Biochemist: The target is a phage integrase from Enterobacterales, possibly just one domain of it.

Target sequence: GVSASTINRDMSRLSGMFTKLIQLEEFAGAHPVHGLPPLAETNPEMAFLNKAEIALLLKSFTGDDLLVALLGISTGGRWSELATLKPAQIVNGRVTFLKTKNGKKRTVPISSELESLIKKNASGNLFNVDYVSFCKVLKMVKPDIPANQATHILRHTFASHFMMNGGNIIALQQILGHANIQQTMTYAHLCPGYLAKAVALDPLSGGISL

Starting minibinder sequence: QTPAEAIEQFLGEYQDIIEEEDDEIEQASRIADLLEKFIPKMAGEPVIKREAERLYNKAKEFLASQ

Predicted complex (target, then binder):
């Protein structure tokens, strides 16, 4: 029979093939790959925006696109979560992101300033946004976004800055909604040196009294 | 939406599934749903469409065996 590992391997192969096609800029719609190459494991560096790139991005968006960008950078929300966000999901300085099928949810704090900018009455989705047009602006600001990361660049940016600023990786796992900590560990190398703090955290950090 | 743009969206949604789901049955279910949505977008790309359909059938077969 078909196993889950077989499905995931085949999906990874298809994903790698698509990434290569996009990188070569040869996917013209009518020109599929002739003689598919072996699936190559790309090991792309996770792309994220530095502060100058963030500033440029925020200047490049207007209206609901700007609000989605602000929320994505501030919470690490996925495109699908942000694009379908409803007003009821923003309450008392928190955004609650919902999974579609399993009922799992996570709640991410936001500043009162951000809440006041984004909260408004709406009968449907809070934001009127389009994935294709949104990604065109992202690629203008950062043209070197790897093909498999375009929808996640804001999320990677949040997570990267969270860790570089000394954030707790367990908290990051909760914020990002990673079922497995190994997914979150991809950001662990960005954290400032934990070992340097070890003496300050031992039970004798207040001093030795003999 | 161009086929290249649809592929990029597909890649992102697949990454979401991997990040969110530990459960193999739920992963396969969401992968099947993603492929079902993606396949009609590849009407002009018969090789890609055929591969996506094959993967869809594998996911449905796995789910049926559970």
């Amino acid at each position: 029979g078909v196993s889950a590992s077989t499905i995931n391997r085949d999906m990874s192969r298809l994903s790698g093939m698509f990434t290569k096609l996009i990188q070569l800029e040869e996917f013209a719609g009518a020109h599929p790959v002739h003689g598919l190459p072996p699936l190559a494991e790309t090991n792309p560096e996770m792309a994220f925006l530095n502060k100058a790139e963030i500033a440029l991005l925020l200047k490049s968006f207007t209206g609901d696109d700007l609000l989605v960008a602000l929320l994505g950078i501030s919470t690490g929300g996925r495109w699908s979560e942000l694009a379908t966000l409803k007003p009821a999901q923003i309450v008392n300085g928190r955004v609650t992101f919902l999974k579609t099928k399993n009922g799992k949810k996570r709640t991410v704090p936001i500043s009162s300033e951000l809440e006041s900018l984004i909260k408004k009455n709406a009968s449907g989705n809070l934001f009127n946004v389009d994935y294709v047009s949104f990604c065109k602006v992202l690629k203008m600001v950062k043209p070197d976004i790897p093909a498999n990361q375009a929808t996640h660049i804001l999320r990677h940016t949040f997570a990267s800055h969270f860790m570089m600023n000394g954030g707790n990786i367990i908290a990051l796992q909760q914020i990002l909604g990673h079922a497995n900590i190994q997914q979150t560990m991809t950001y662990a190398h960005l954290c400032p040196g934990y070992l340097a703090k070890a003496v300050a955290l031992d039970p004798l950090s207040g001093g030795i009294s003999l | 939406q161009t086929p290249a743009e649809a592929i990029e969206q597909f890649l992102g949604e697949y990454q979401d599934i991997i990040e969110e789901e530990d459960d193999e049955i739920e992963q396969a279910s969401r992968i099947a749903d993603l492929l079902e949505k993606f396949i009609p977008k590849m009407a002009g790309e018969p090789v890609i469409k055929r591969e996506a359909e094959r993967l869809y059938n594998k996911a449905k077969e796995f789910l049926a065996s559970q």

Structural biologist: All structures and binding outcomes here are computed, not measured.

Biochemist: What happens with glutamate in place of the binder's Gln15 and tyrosine in place of Phe62?

Structural biologist: The pair is predicted to be neutral. Neither design docks convincingly, so there are no contacts to compare, and the start remains the running best.

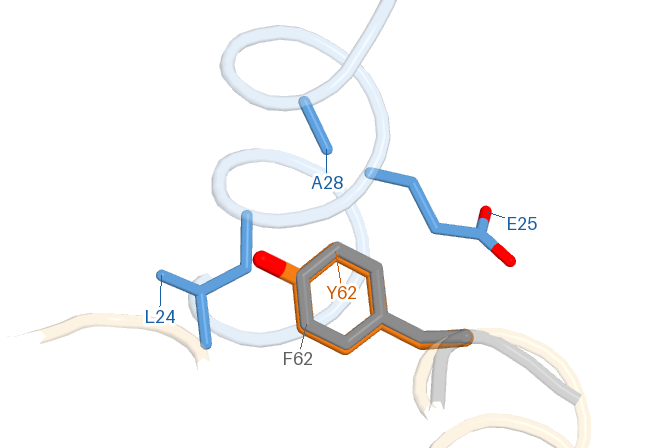
Tyrosine in place of Phe62 (orange) near target Leu24, Glu25 and Ala28 (blue), with the old side chain (gray) overlaid on the new pose. Only one of the repeated predictions is pictured each time, with dashes for its possible hydrogen bonds; the description keeps to bonds found in a majority of the models.

Biochemist: And glutamate in place of Gly12?

Structural biologist: That ranks better and becomes the running best. A defined pose appears, with Glu12, in helix 1, hydrogen-bonding to target Tyr131 and Thr151 and to the backbone of Thr151 and His152. Its carboxylate probably supplies an anchor that glycine cannot.

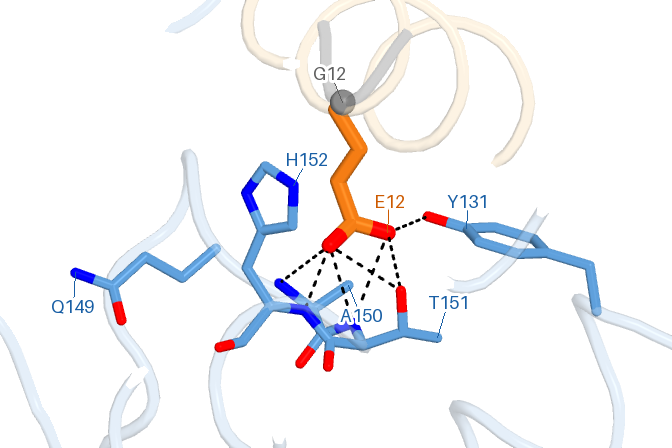
Glutamate in place of Gly12, with target Tyr131, Thr151 and His152.

Biochemist: Lysine in place of Glu20?

Structural biologist: Computed binding falls sharply, and no reliable pose remains. Glu20 lies against target Arg78 and Lys99. Although the target's Glu81 is also close, those basic neighbors probably make a positive charge unwelcome.

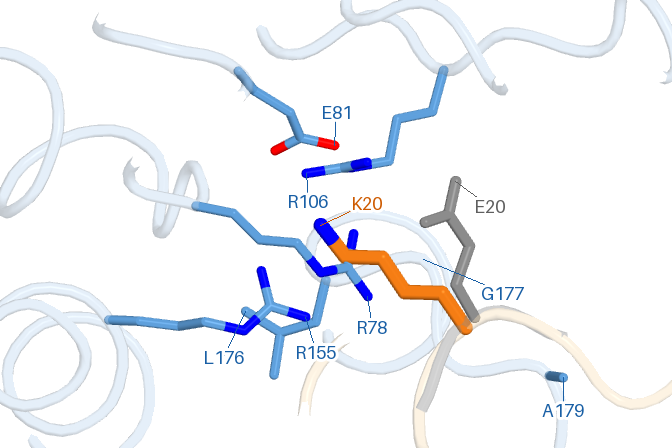
Lysine in place of Glu20, overlaid on the earlier pose near target Arg78 and Glu81.

Biochemist: In helix 2, what about lysine in place of Gln27 and tyrosine in place of Ile31?

Structural biologist: The calculation strongly favors this variant, and both mutations are kept. Tyr31 rests on target Ile7 and Met11, as isoleucine did. Position 27 gives up its hydrogen bond to target Asn8, while binder Glu24 gains one. These changes don't readily explain so large a gain, and neither mutation can be credited alone.

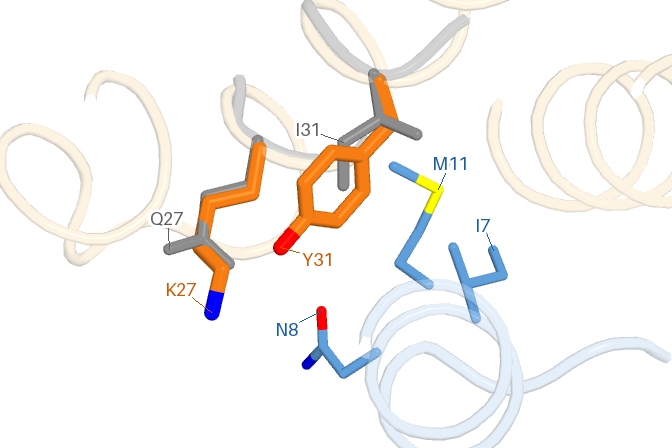
Lysine in place of Gln27 and tyrosine in place of Ile31, with target Ile7, Asn8 and Met11.

Biochemist: Proline in place of Glu19?

Structural biologist: It ranks far worse, and the docking becomes uncertain. Glu19 forms salt bridges with target Arg78 and Arg155, plus a backbone hydrogen bond with target Ala179. Proline removes the charge and may also distort helix 1.

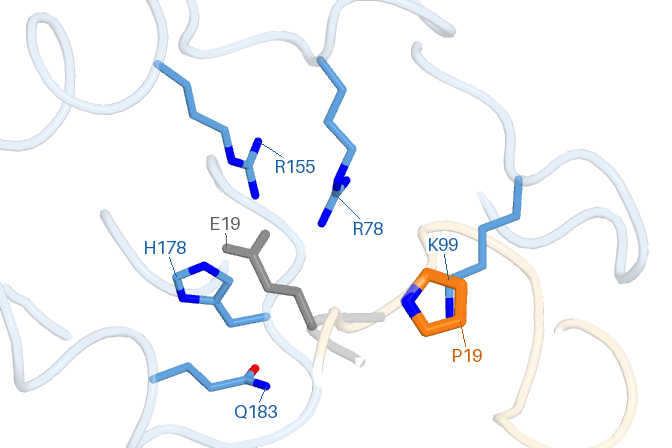
Proline in place of Glu19, overlaid on the earlier pose near target Arg78, Arg155 and His178.

Biochemist: How do threonine in place of Ile18 and isoleucine in place of Lys58 fare?

Structural biologist: The modelled interaction gets weaker, so both are dropped. Position 18 keeps its backbone hydrogen bond to target Gln183. Position 58, in helix 3, still touches target Val2 but loses its salt bridge to Asp10, a plausible cost, though the two mutations aren't separated.

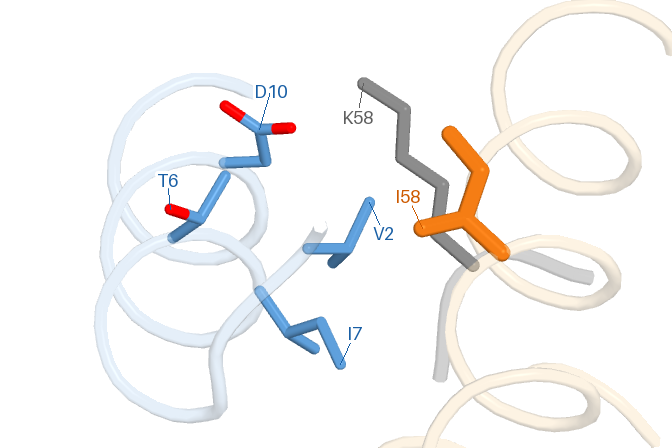
Isoleucine in place of Lys58, with target Val2 and Asp10.

Biochemist: Alanine in place of Ile7 on the binder?

Structural biologist: Computed binding goes up, giving a new running best. Alanine still contacts target Phe18 and Ile22, while binder Gln9 and Glu19 gain hydrogen bonds to target Tyr131 and His178, respectively. The smaller side chain may let helix 1 seat better.

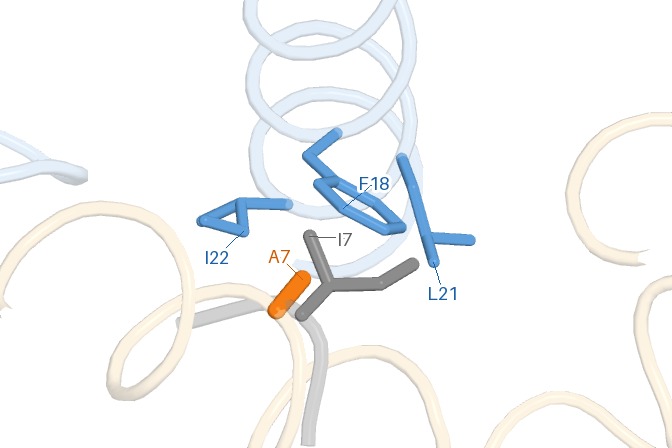
Alanine in place of Ile7, with target Phe18 and Ile22.

Biochemist: Glycine in place of Ala52, with isoleucine in place of Ala59?

Structural biologist: The ranking hardly moves, and neither is kept. Position 52 only grazes target Leu14 either way. Ile59 sits against target Ile7, which alanine scarcely reaches.

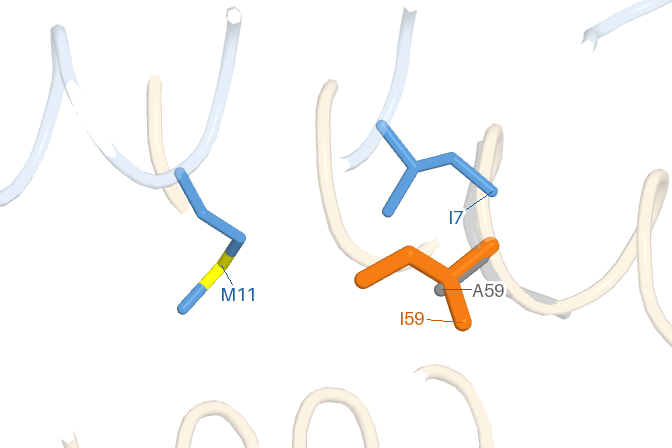
Isoleucine in place of Ala59 in the double variant, with target Ile7 and Met11.

Biochemist: And isoleucine in place of Ala59 alone?

Structural biologist: Also neutral in the prediction, so the running best stands. The contact with target Ile7 forms again, but binder Leu35 and Glu61 lose theirs with target Met11 and Val2, perhaps offsetting it.

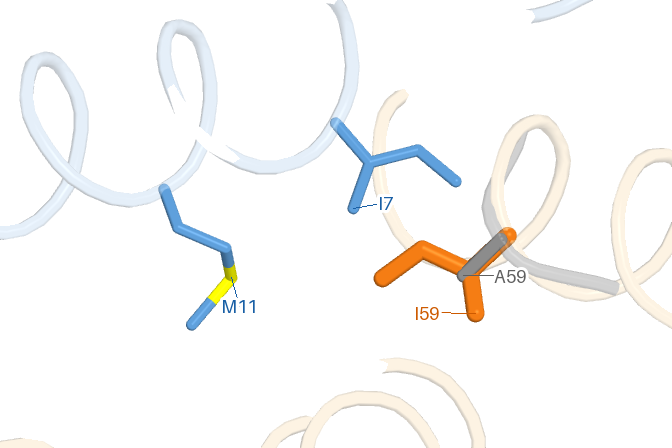
Isoleucine in place of Ala59 alone, with target Ile7 and Met11.

Biochemist: Methionine in place of Glu12?

Structural biologist: That is heavily disfavored by the calculation. Methionine lies along target Asn148, Gln149, Ala150 and His152, but all of glutamate's hydrogen bonds vanish. Filling the space is apparently no substitute for them.

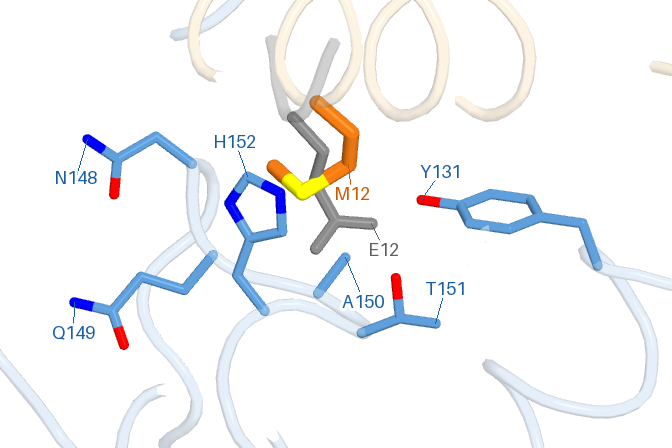
Methionine in place of Glu12, with target Tyr131 and Asn148 through His152.

Biochemist: What about tryptophan in place of Glu5, asparagine in place of Glu8, isoleucine in place of Ala28 and isoleucine in place of Ala59?

Structural biologist: The set is predicted to be beneficial, and all four carry forward. Glu5 touches only target Val132, whereas tryptophan's broad ring also covers Cys135, Lys136 and Lys139. Asn8 keeps a backbone hydrogen bond to target Tyr131 but loses the salt bridge to Lys139. Ile28 meets target Ala4 and Ile7, and Ile59 also meets Ile7. Added nonpolar contact may explain the gain, though no single mutation can claim it.

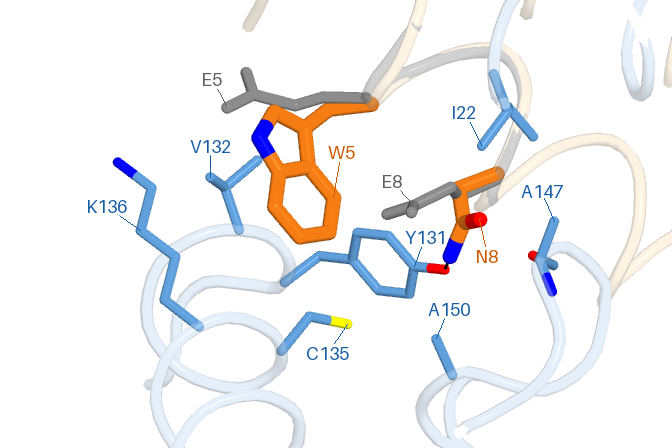
Tryptophan in place of Glu5 and asparagine in place of Glu8, with target Ile22, Tyr131, Val132, Cys135 and Lys136.

Biochemist: Leucine in place of Glu19?

Structural biologist: The modelled interaction gets much weaker. Leucine finds no stable partner, the salt bridges to target Arg78 and Arg155 disappear, and the binder shifts. Since leucine suits helices, this result and proline's both point to the lost carboxylate.

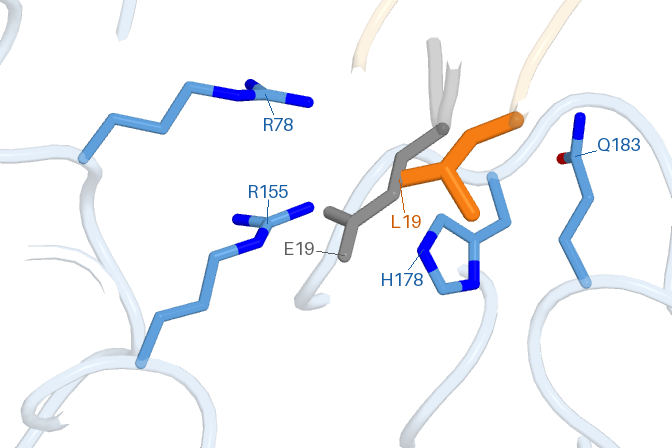
Leucine in place of Glu19, with target Arg78, Arg155, His178 and Gln183.

Biochemist: Glutamate in place of Trp5, asparagine in place of Glu12, leucine in place of Ile28 and isoleucine in place of Tyr31?

Structural biologist: This variant ranks far worse and has no dependable pose. It alters the tryptophan patch, the Glu12 anchor and two helix 2 contacts at once. Asparagine, shorter and uncharged, may miss glutamate's partners, but the blame can't be apportioned.

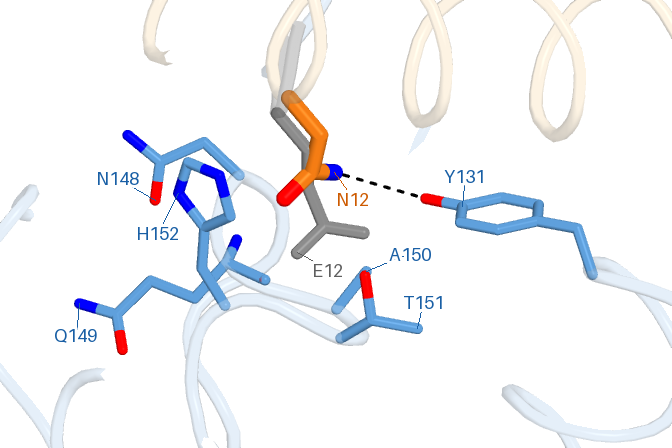
Asparagine in place of Glu12, with target Tyr131, Thr151 and His152.

Biochemist: Tyrosine in place of Phe10, alanine in place of Leu11, asparagine in place of Glu20 and asparagine in place of Asp22?

Structural biologist: They are predicted to be highly deleterious together, leaving no trustworthy docking. In the running best, Phe10 and Leu11 press on target Phe18, and Leu11 also reaches Ser15, Thr19 and Asn148. Glu20 adjoins target Arg78 and Lys99, and the loop residue Asp22 touches target Ala179. Lost packing, lost charge or both could be responsible.

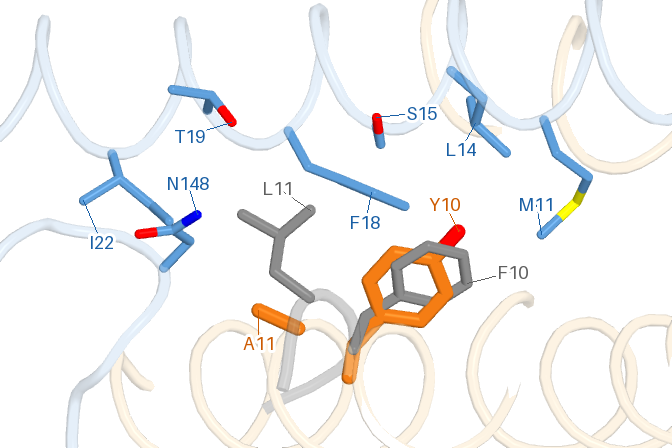
Tyrosine in place of Phe10 and alanine in place of Leu11, overlaid on the earlier pose near target Ser15, Phe18 and Thr19.

Biochemist: Proline in place of Ala7?

Structural biologist: Computed binding goes down, so alanine stays. Proline keeps the contact with target Ile22 but loses Phe18, and binder Gln1 and Ala4 lose contacts too. Its ring may disturb the start of helix 1.

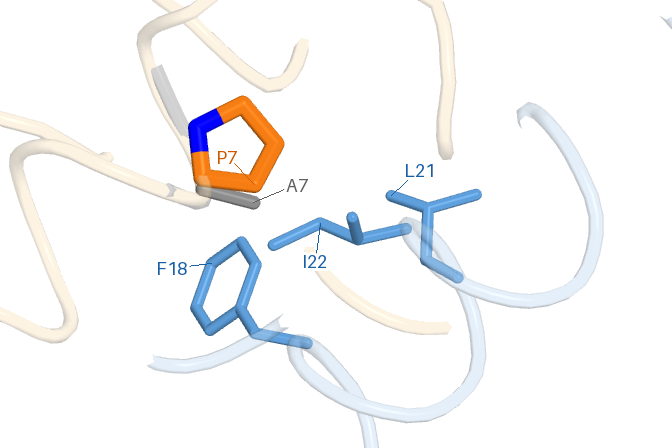
Proline in place of Ala7, with target Phe18, Leu21 and Ile22.

Biochemist: Glutamate in place of Trp5, glutamate in place of Asn8, glycine in place of Glu12 and valine in place of Ile59?

Structural biologist: The calculation strongly disfavors the combination. Position 5 touches only target Val132 again, and Gly12 merely brushes target Thr151 and His152. Glu8 regains its salt bridge to target Lys139 but sits near the like-charged Glu26, while Val59 still meets target Ile7. Given the single mutations at position 12, losing that anchor probably contributes.

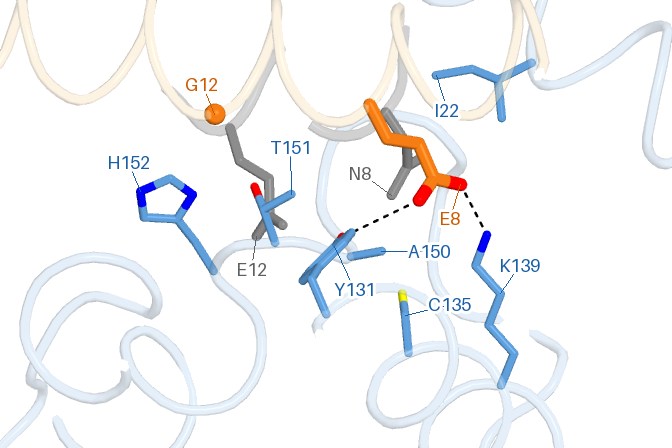
Glutamate in place of Asn8 and glycine in place of Glu12, with target Tyr131, Lys139, Thr151 and His152.

Biochemist: Which design is best overall?

Structural biologist: The one with Trp5, Ala7, Asn8, Glu12, Lys27, Ile28, Tyr31 and Ile59. It ranks far better than the start, with a confidently predicted interface.

Final sequence: QTPAWAANQFLEEYQDIIEEEDDEIEKISRYADLLEKFIPKMAGEPVIKREAERLYNKIKEFLASQ

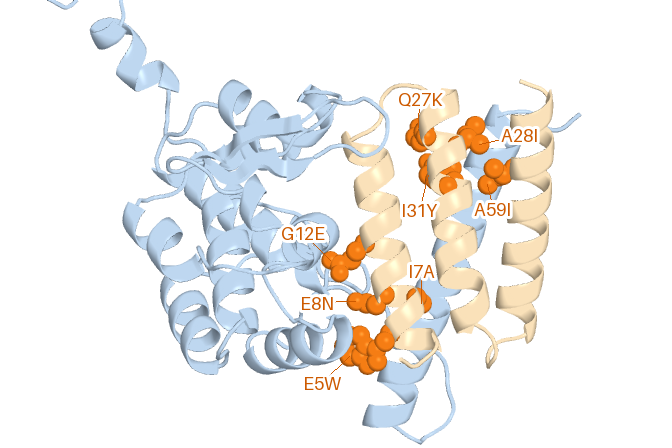
The final complex, with the target pale blue, the binder pale orange and side chains that differ from the start as orange spheres.

Biochemist: So what does this target want from a binder?

Structural biologist: The predictions favor three glutamates on helix 1: Glu12 hydrogen-bonding around target Thr151, Glu19 pairing with target Arg78 and Arg155, and Glu20 beside target Arg78 and Lys99. They also favor a small alanine at position 7, against target Phe18 and Ile22.

With less certainty, since these changed only in groups, they support Trp5 over target Val132 and Cys135, Phe10 and Leu11 on target Phe18, Ile28 and Tyr31 on target Ile7 and Met11, and Lys58 opposite target Asp10. Extra bulk at position 59 alone brings no predicted gain.

They argue against proline at 7 or 19, nonpolar replacements at 12 or 19, and a positive charge at 20.